Substitutions in a nanobody against an AsnC/Lrp domain protein

The target was the transcription regulator AsnC/Lrp ligand binding domain-containing protein from Maritalea.

Target sequence: MTCVFVQLRCKPGKTYEVADQIHEREIVSELYSTSGNFDLMMKIYIPEGEDVGMFINDNIVDIEGIERSLTTLTFKTF

Starting nanobody, numbered sequentially along the chain: QVQLQESGGGSVQAGGSLKLSCAASGRDASTYFLGWFRQAPGQDREFVATISRRGRTLYADSVKGRFTISRDNAKNTGYLQMNSLKPEDTAVYYCAALRKGLYPEDDKYPYWGQGTQVTVSS

This is the structural model for those sequences.
């Protein structure tokens, strides 16, 4: 399995609604609200053999209230 | 808040199959994510699989394609179907639970069963 981080920028006033939908989909390990250029930070484990981009598109980016996302791949845990 | 009891362990020849069960009891038992971990003597506890309340799954790479985690929410019971067993699968298997999150890390799970022994002979 692969660990990825996804940051989300949400439409004004939509952060809680987006977070609730993410939780309902049961796809994350951790979900945080954050300061800065993004509103949410989430940690996801993606099953081996799955396309990371398709997984994010199929499970995340169709949620109403998301303006943009940034996916960060990881390679090694220290 | 939730109590877990594993069953179904035993001895089997390599290439064989076993099905483990994890009975969850307590209020709101069906709302927990369930996980399976295993520990061989002298080794750290290793993640096997986890399943969300709605059936999303995550597997360790070493068991993917051979093991299947499932659950029956009406019975508050989780299952681990283990096929194509190898001697390396010999361990005590533990059921674990947490309220939310698909985690492979054992330190995220506050609730644990007592474990059931699985022995795979060459």
């Amino acid at each position: 399995m692969t660990c990825v981080f996804v940051q989300l920028r949400c439409k004004p006033g939509k952060t809680y609604e987006v977070a609730d939908q993410i939780h309902e989909r049961e796809i994350v390990s951790e979900l945080y609200s954050t300061s800065g250029n993004f509103d949410l930070m989430m940690k996801i484990y993606i099953p081996e053999g799955e396309d990371v981009g398709m997984f994010i598109n199929d499970n995340i980016v169709d949620i109403e209230g998301i303006e943009r996302s940034l996916t960060t791949l990881t390679f090694k845990t220290f | 808040q939730v109590q877990l009891q594993e069953s179904g362990g035993g001895s089997v020849q390599a290439g064989g199959s076993l099905k483990l069960s994890c009975a969850a009891s307590g209020r709101d038992a069906s709302t927990y994510f369930l996980g399976w971990f295993r520990q061989a003597p002298g080794q750290d506890r290793e993640f096997v699989a986890t399943i969300s309340r709605r059936g999303r799954t995550l597997y360790a790479d070493s068991v993917k394609g051979r093991f299947t985690i499932s659950r029956d929410n009406a019975k508050n019971t989780g299952y681990l179907q283990m096929n194509s067993l190898k001697p390396e699968d010999t361990a005590v298997y533990y059921c674990a639970a947490l309220r939310k999150g698909l985690y492979p890390e054992d330190d995220k799970y506050p609730y644990w069963g007592q474990g059931t022994q699985v022995t795979v002979s060459s």

All structures and binding outcomes here were predicted by computation, not measured.

Step 1. The starting nanobody, the first template, received G101P+E105S in CDR3. G101 had grazed target V28 and S29, while E105 had formed a salt bridge with target K43 and both packed against and hydrogen-bonded to Y45. Predicted affinity fell sharply, and no reliable complex emerged. Serine lacks glutamate's charge and reach, and proline restricts a backbone that glycine leaves flexible, so either could have been responsible.

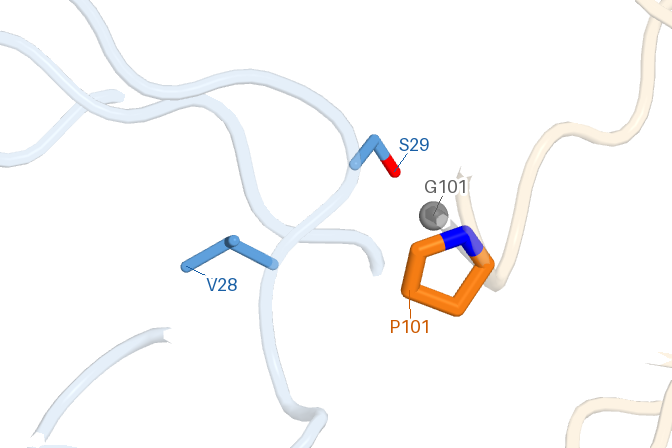
G101P overlaid on the template's pose near target V28 and S29, with the old side chain gray, the new one orange and target residues blue. The close-ups each come from a single predicted structure, whose polar contacts are dashed; some don't hold up in repeat predictions, and the text doesn't count them.

Step 2. R54Y+R56Y replaced two CDR2 arginines. R54 had paired with the charge of target E24 and contacted E26; R56 had rested on target I27 and hydrogen-bonded to N59 and the R25 backbone. The modelled interaction became much weaker, with no dependable binding position. Losing two positive charges beside an acidic patch was a plausible cause.

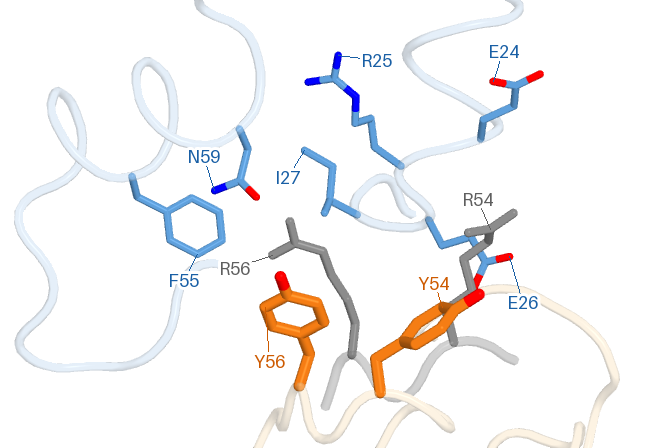
R54Y and R56Y with target E24, R25, E26, I27 and N59.

Step 3. L58K+K100Y changed CDR2 and CDR3 together. L58 had lain against target M1, Y45 and P47, and K100 against target H23. This variant was expected to be a far weaker binder, and its placement was uncertain. Lysine at 58 may have put a charge on a largely nonpolar surface, though this pair alone could not identify the cause.

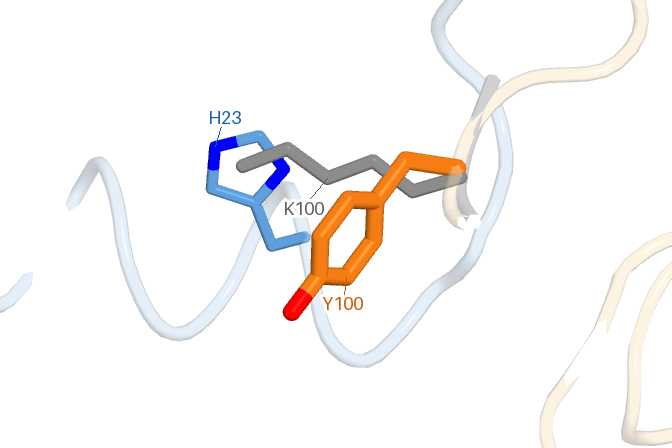
K100Y superimposed on the template's pose, beside target H23.

Step 4. R56K+K100Y altered the arginine touching target R25, I27 and N59, along with the lysine touching H23. Predicted affinity rose, and the variant became the template. K56 lost the arginine's hydrogen bonds but lay against target E26 and I27. Y100 hydrogen-bonded to the H23 backbone and spread over H23, E26 and V28. The ring's broader contact probably helped, although neither substitution was tested alone. Its acceptance also pointed to L58K as the problem in step 3.

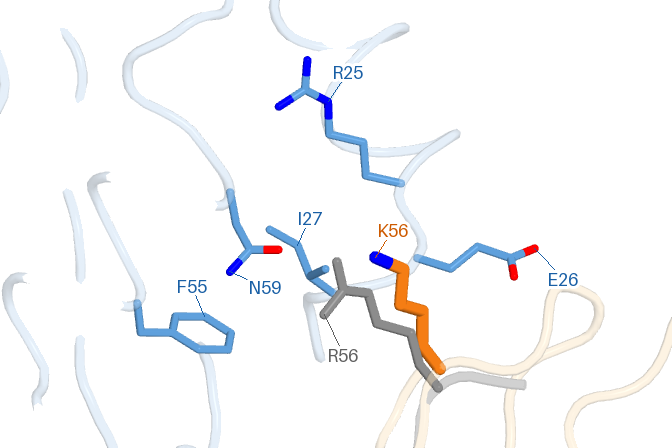
R56K among target R25, E26, I27 and N59.

Step 5. In L58I+E105Y, the replaced leucine had covered target M1, Y45 and P47, and the glutamate had packed and hydrogen-bonded at Y45. The pair was predicted to be severely damaging and gave no trustworthy pose. Isoleucine branches closer to the backbone than leucine and may have fitted poorly. Tyrosine, meanwhile, put a bulky neutral ring where an acid had been able to reach target K43.

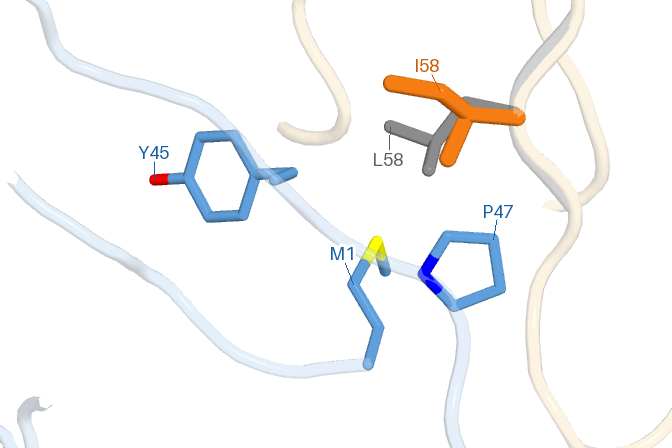
L58I laid onto the template's pose, with target M1, Y45 and P47.

Step 6. K108R exchanged one positive side chain for another in CDR3. In this template, K108 had only brushed target E30. The modelled interaction grew far weaker, and the nanobody could not be placed with confidence. So light a contact did not explain the loss, but the result showed that preserving charge need not preserve predicted binding.

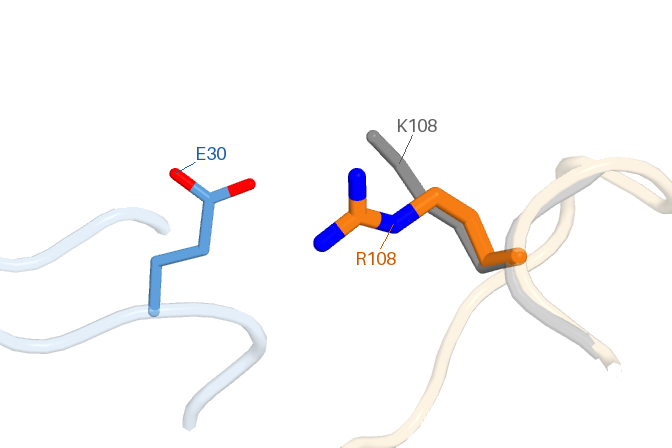
K108R overlaid on the template's pose near target E30.

Step 7. K56R+E105I restored the original CDR2 arginine and made a CDR3 position hydrophobic. K56 had rested on target E26 and I27, and E105 had held target Y45 through packing and a hydrogen bond. Predicted affinity dropped steeply, leaving no credible complex. Since the starting design had accommodated R56, suspicion fell on isoleucine, whose side chain can form neither a hydrogen bond nor a salt bridge.

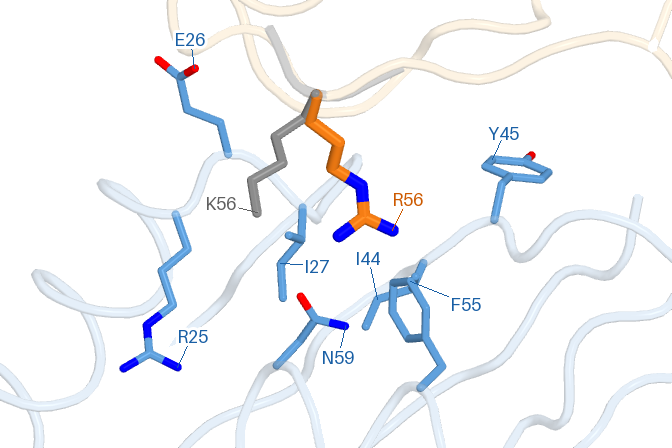
K56R superimposed on the template's pose, with target R25, E26, I27 and N59.

Step 8. K56R+D106E combined the same reversal, at the lysine touching target E26 and I27, with a longer acid at a CDR3 position that had no consistent target contact. The combination was predicted to be advantageous and was carried forward. R56 kept the packing and regained a hydrogen bond to target N59, while E106 still made no steady contact. Arginine's reach offered a likely explanation, but an indirect effect of E106 on the loop remained possible. The result further implicated E105I in step 7.

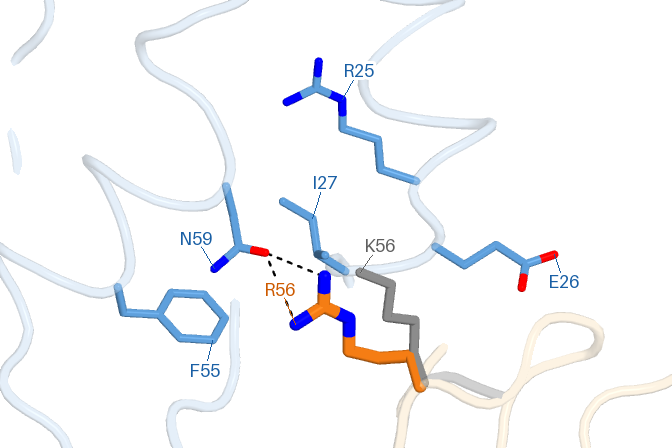
K56R alongside target R25, E26, I27 and N59.

Step 9. L58V+P104M changed two residues, one in CDR2 and one in CDR3, that had both pressed against target M1 and Y45. A much weaker binder was expected, and no convincing pose was found. Valine may have been too short for the shared patch, or methionine may have loosened a loop shaped by proline. Keeping both positions nonpolar was not enough.

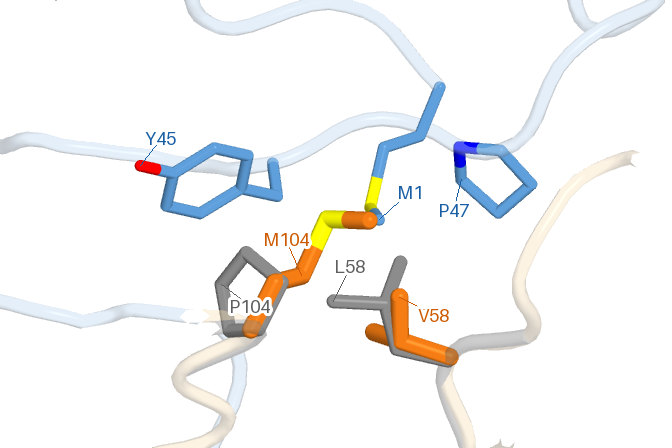
L58V and P104M laid onto the template's pose, with target M1, Y45 and P47.

Step 10. Y103M replaced a CDR3 tyrosine that had lain across target S29 and E30, hydrogen-bonding to E30 and the S29 backbone. The modelled interaction got stronger, making this the new template. M103 gave up those bonds and packed against target S29 and Y45. Elsewhere in the nanobody, K108 gained a salt bridge with E30, and L102 lost its backbone hydrogen bond to S29. Flexible methionine may have fitted these strand residues better while leaving E30 available to the lysine.

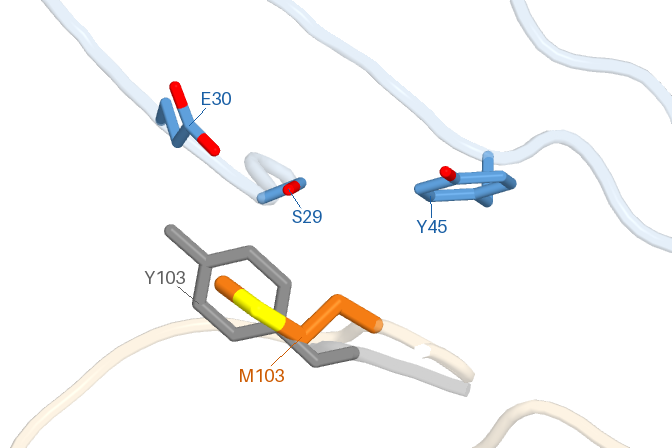
Y103M with target S29, E30 and Y45.

Step 11. Y59F+M103Y removed a hydroxyl from CDR2 residue Y59, which had skimmed target M1, and restored tyrosine where methionine had contacted target S29 and Y45. Predicted affinity fell. F59 remained at the fringe of M1, Y103 resumed its contacts with S29 and E30, and the nanobody's L102 recovered its bond to S29. Undoing step 10 was the likelier cause, despite the extra hydrogen bonds.

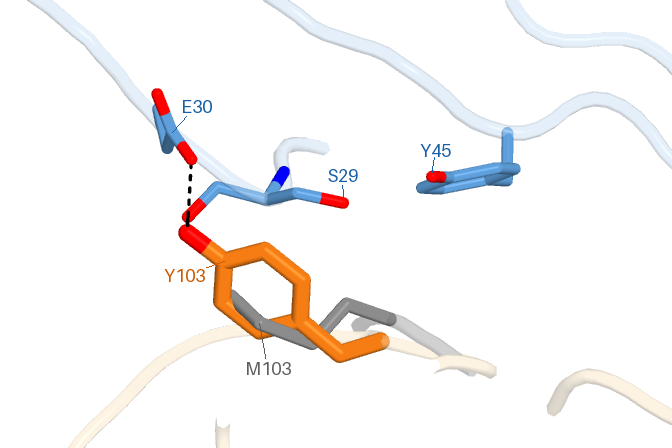
M103Y with target S29, E30 and Y45.

Step 12. Y59I alone replaced the tyrosine that had glanced off target M1. It was predicted to be tolerated, with essentially no change, and the template was kept. I59 touched M1 just as lightly. This position apparently needed neither ring nor hydroxyl, which supported attributing the previous decline to M103Y.

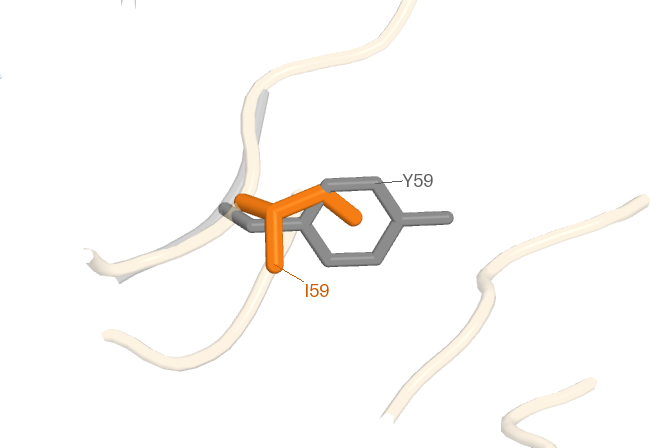
Y59I, with no target residue close enough to be drawn.

Step 13. F33N+R54F involved two neighbours of target E26. F33 in CDR1 had packed against it, while R54 had made packing and backbone contacts there and held target E24 by a salt bridge and a hydrogen bond. The modelled interaction weakened greatly, and the pose became unreliable. Asparagine offered less packing surface, and phenylalanine could not pair with E24. As in step 2, loss of the charge at 54 was suspect but not isolated.

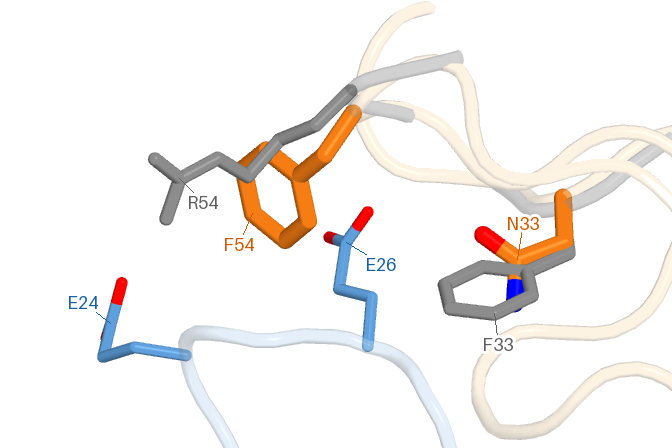
R54F and F33N overlaid on the template's pose, with target E24 and E26.

Step 14. R53G+P104Y removed a CDR2 arginine that had gripped target E26 through a salt bridge, packing and a backbone hydrogen bond. It also replaced the proline resting on target M1 and Y45. These substitutions were predicted to be highly damaging. The nanobody adopted a different pose, with G53 faintly touching target M54 and Y104 against target V61. Losing the charge pair, crowding the proline's site, or both may have displaced it.

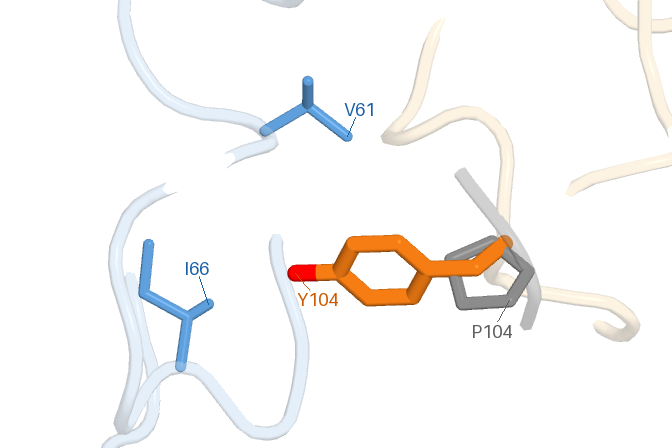
P104Y near target V61 and I66, with the template laid onto the variant's pose.

Step 15. T31K added a positive charge in CDR1, where threonine had made no lasting contact with the target. Predicted affinity stayed about the same, and the substitution was not retained. K31 made no lasting contact either, suggesting that extra charge offered little without an acidic partner within reach.

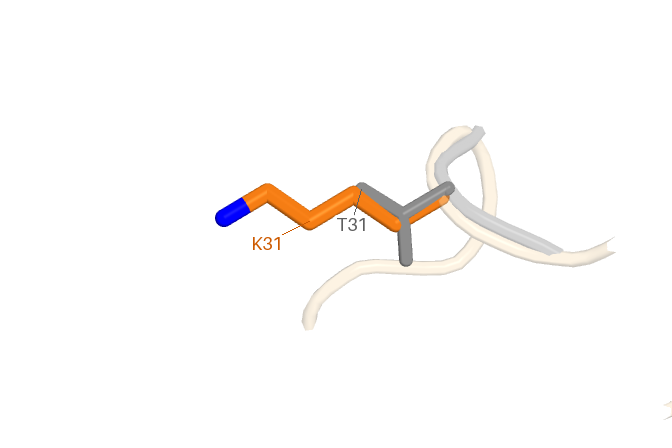
T31K, with no target residue near enough to appear.

Step 16. S52F+E105S changed a CDR2 serine that had nestled against and hydrogen-bonded to target E26, plus the glutamate engaging target K43 and Y45. The variant was expected to bind far more weakly and had no well-defined pose. Phenylalanine could have crowded E26 and could not supply serine's hydrogen bond, while S105 again removed the acid facing K43.

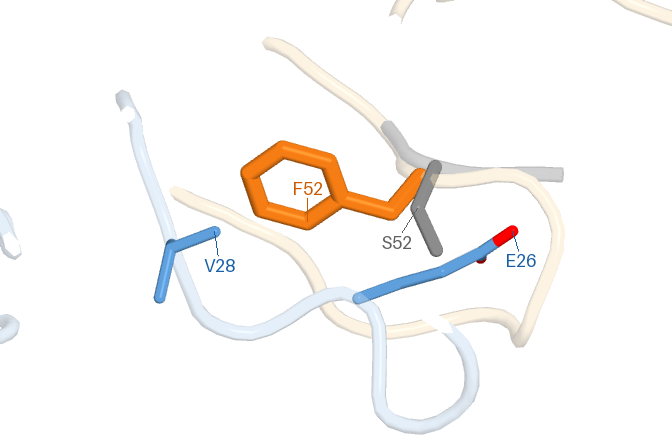
S52F superimposed on the template's pose, with target E26 and V28.

The best design was the template from step 10, carrying K100Y+Y103M+D106E, with position 56 back at its original arginine. Its interface was modelled with confidence, and it was expected to be a much stronger binder than the starting nanobody.

Final sequence: QVQLQESGGGSVQAGGSLKLSCAASGRDASTYFLGWFRQAPGQDREFVATISRRGRTLYADSVKGRFTISRDNAKNTGYLQMNSLKPEDTAVYYCAALRYGLMPEEDKYPYWGQGTQVTVSS

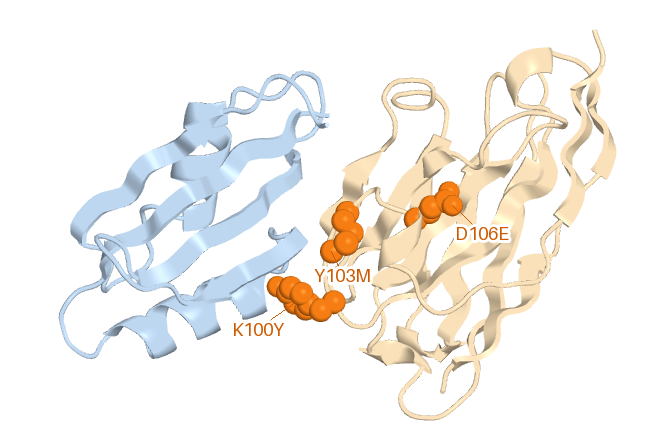
The final complex, with the target pale blue, the nanobody pale orange and side chains that differ from the start as orange spheres.

Against this target, the predictions favored surrounding its loop residue E26 with a small hydrogen-bonding side chain, aromatic packing and positive charge, supplied by nanobody S52, F33 and R53. Nanobody R54 paired with target E24, and R56 reached N59, although lysine was also workable at 56. Tyrosine at 100 covered target H23, E26 and V28, while the backbone of nanobody L102 hydrogen-bonded to that of V28.

Around target M1 and Y45, the models favored closely fitted nonpolar residues: nanobody L58 and P104, joined by framework F47 at M1 and M103 at Y45. Methionine at 103 was the only gain isolated to a single substitution. Nanobody E105 and K108 supplied complementary charges for target K43 and E30, and framework D61 and K64 bonded to the target backbone at M1 and E48.

The predictions argued against K108R and against replacing R53, R54, L58, P104 or E105. Every variant altering those five positions was predicted to bind far more weakly, though each carried two substitutions, so individual blame remained an inference. The same caution applied to F33N, S52F and G101P. Peripheral positions 31 and 59 accepted the single substitutions tried but offered no predicted gain.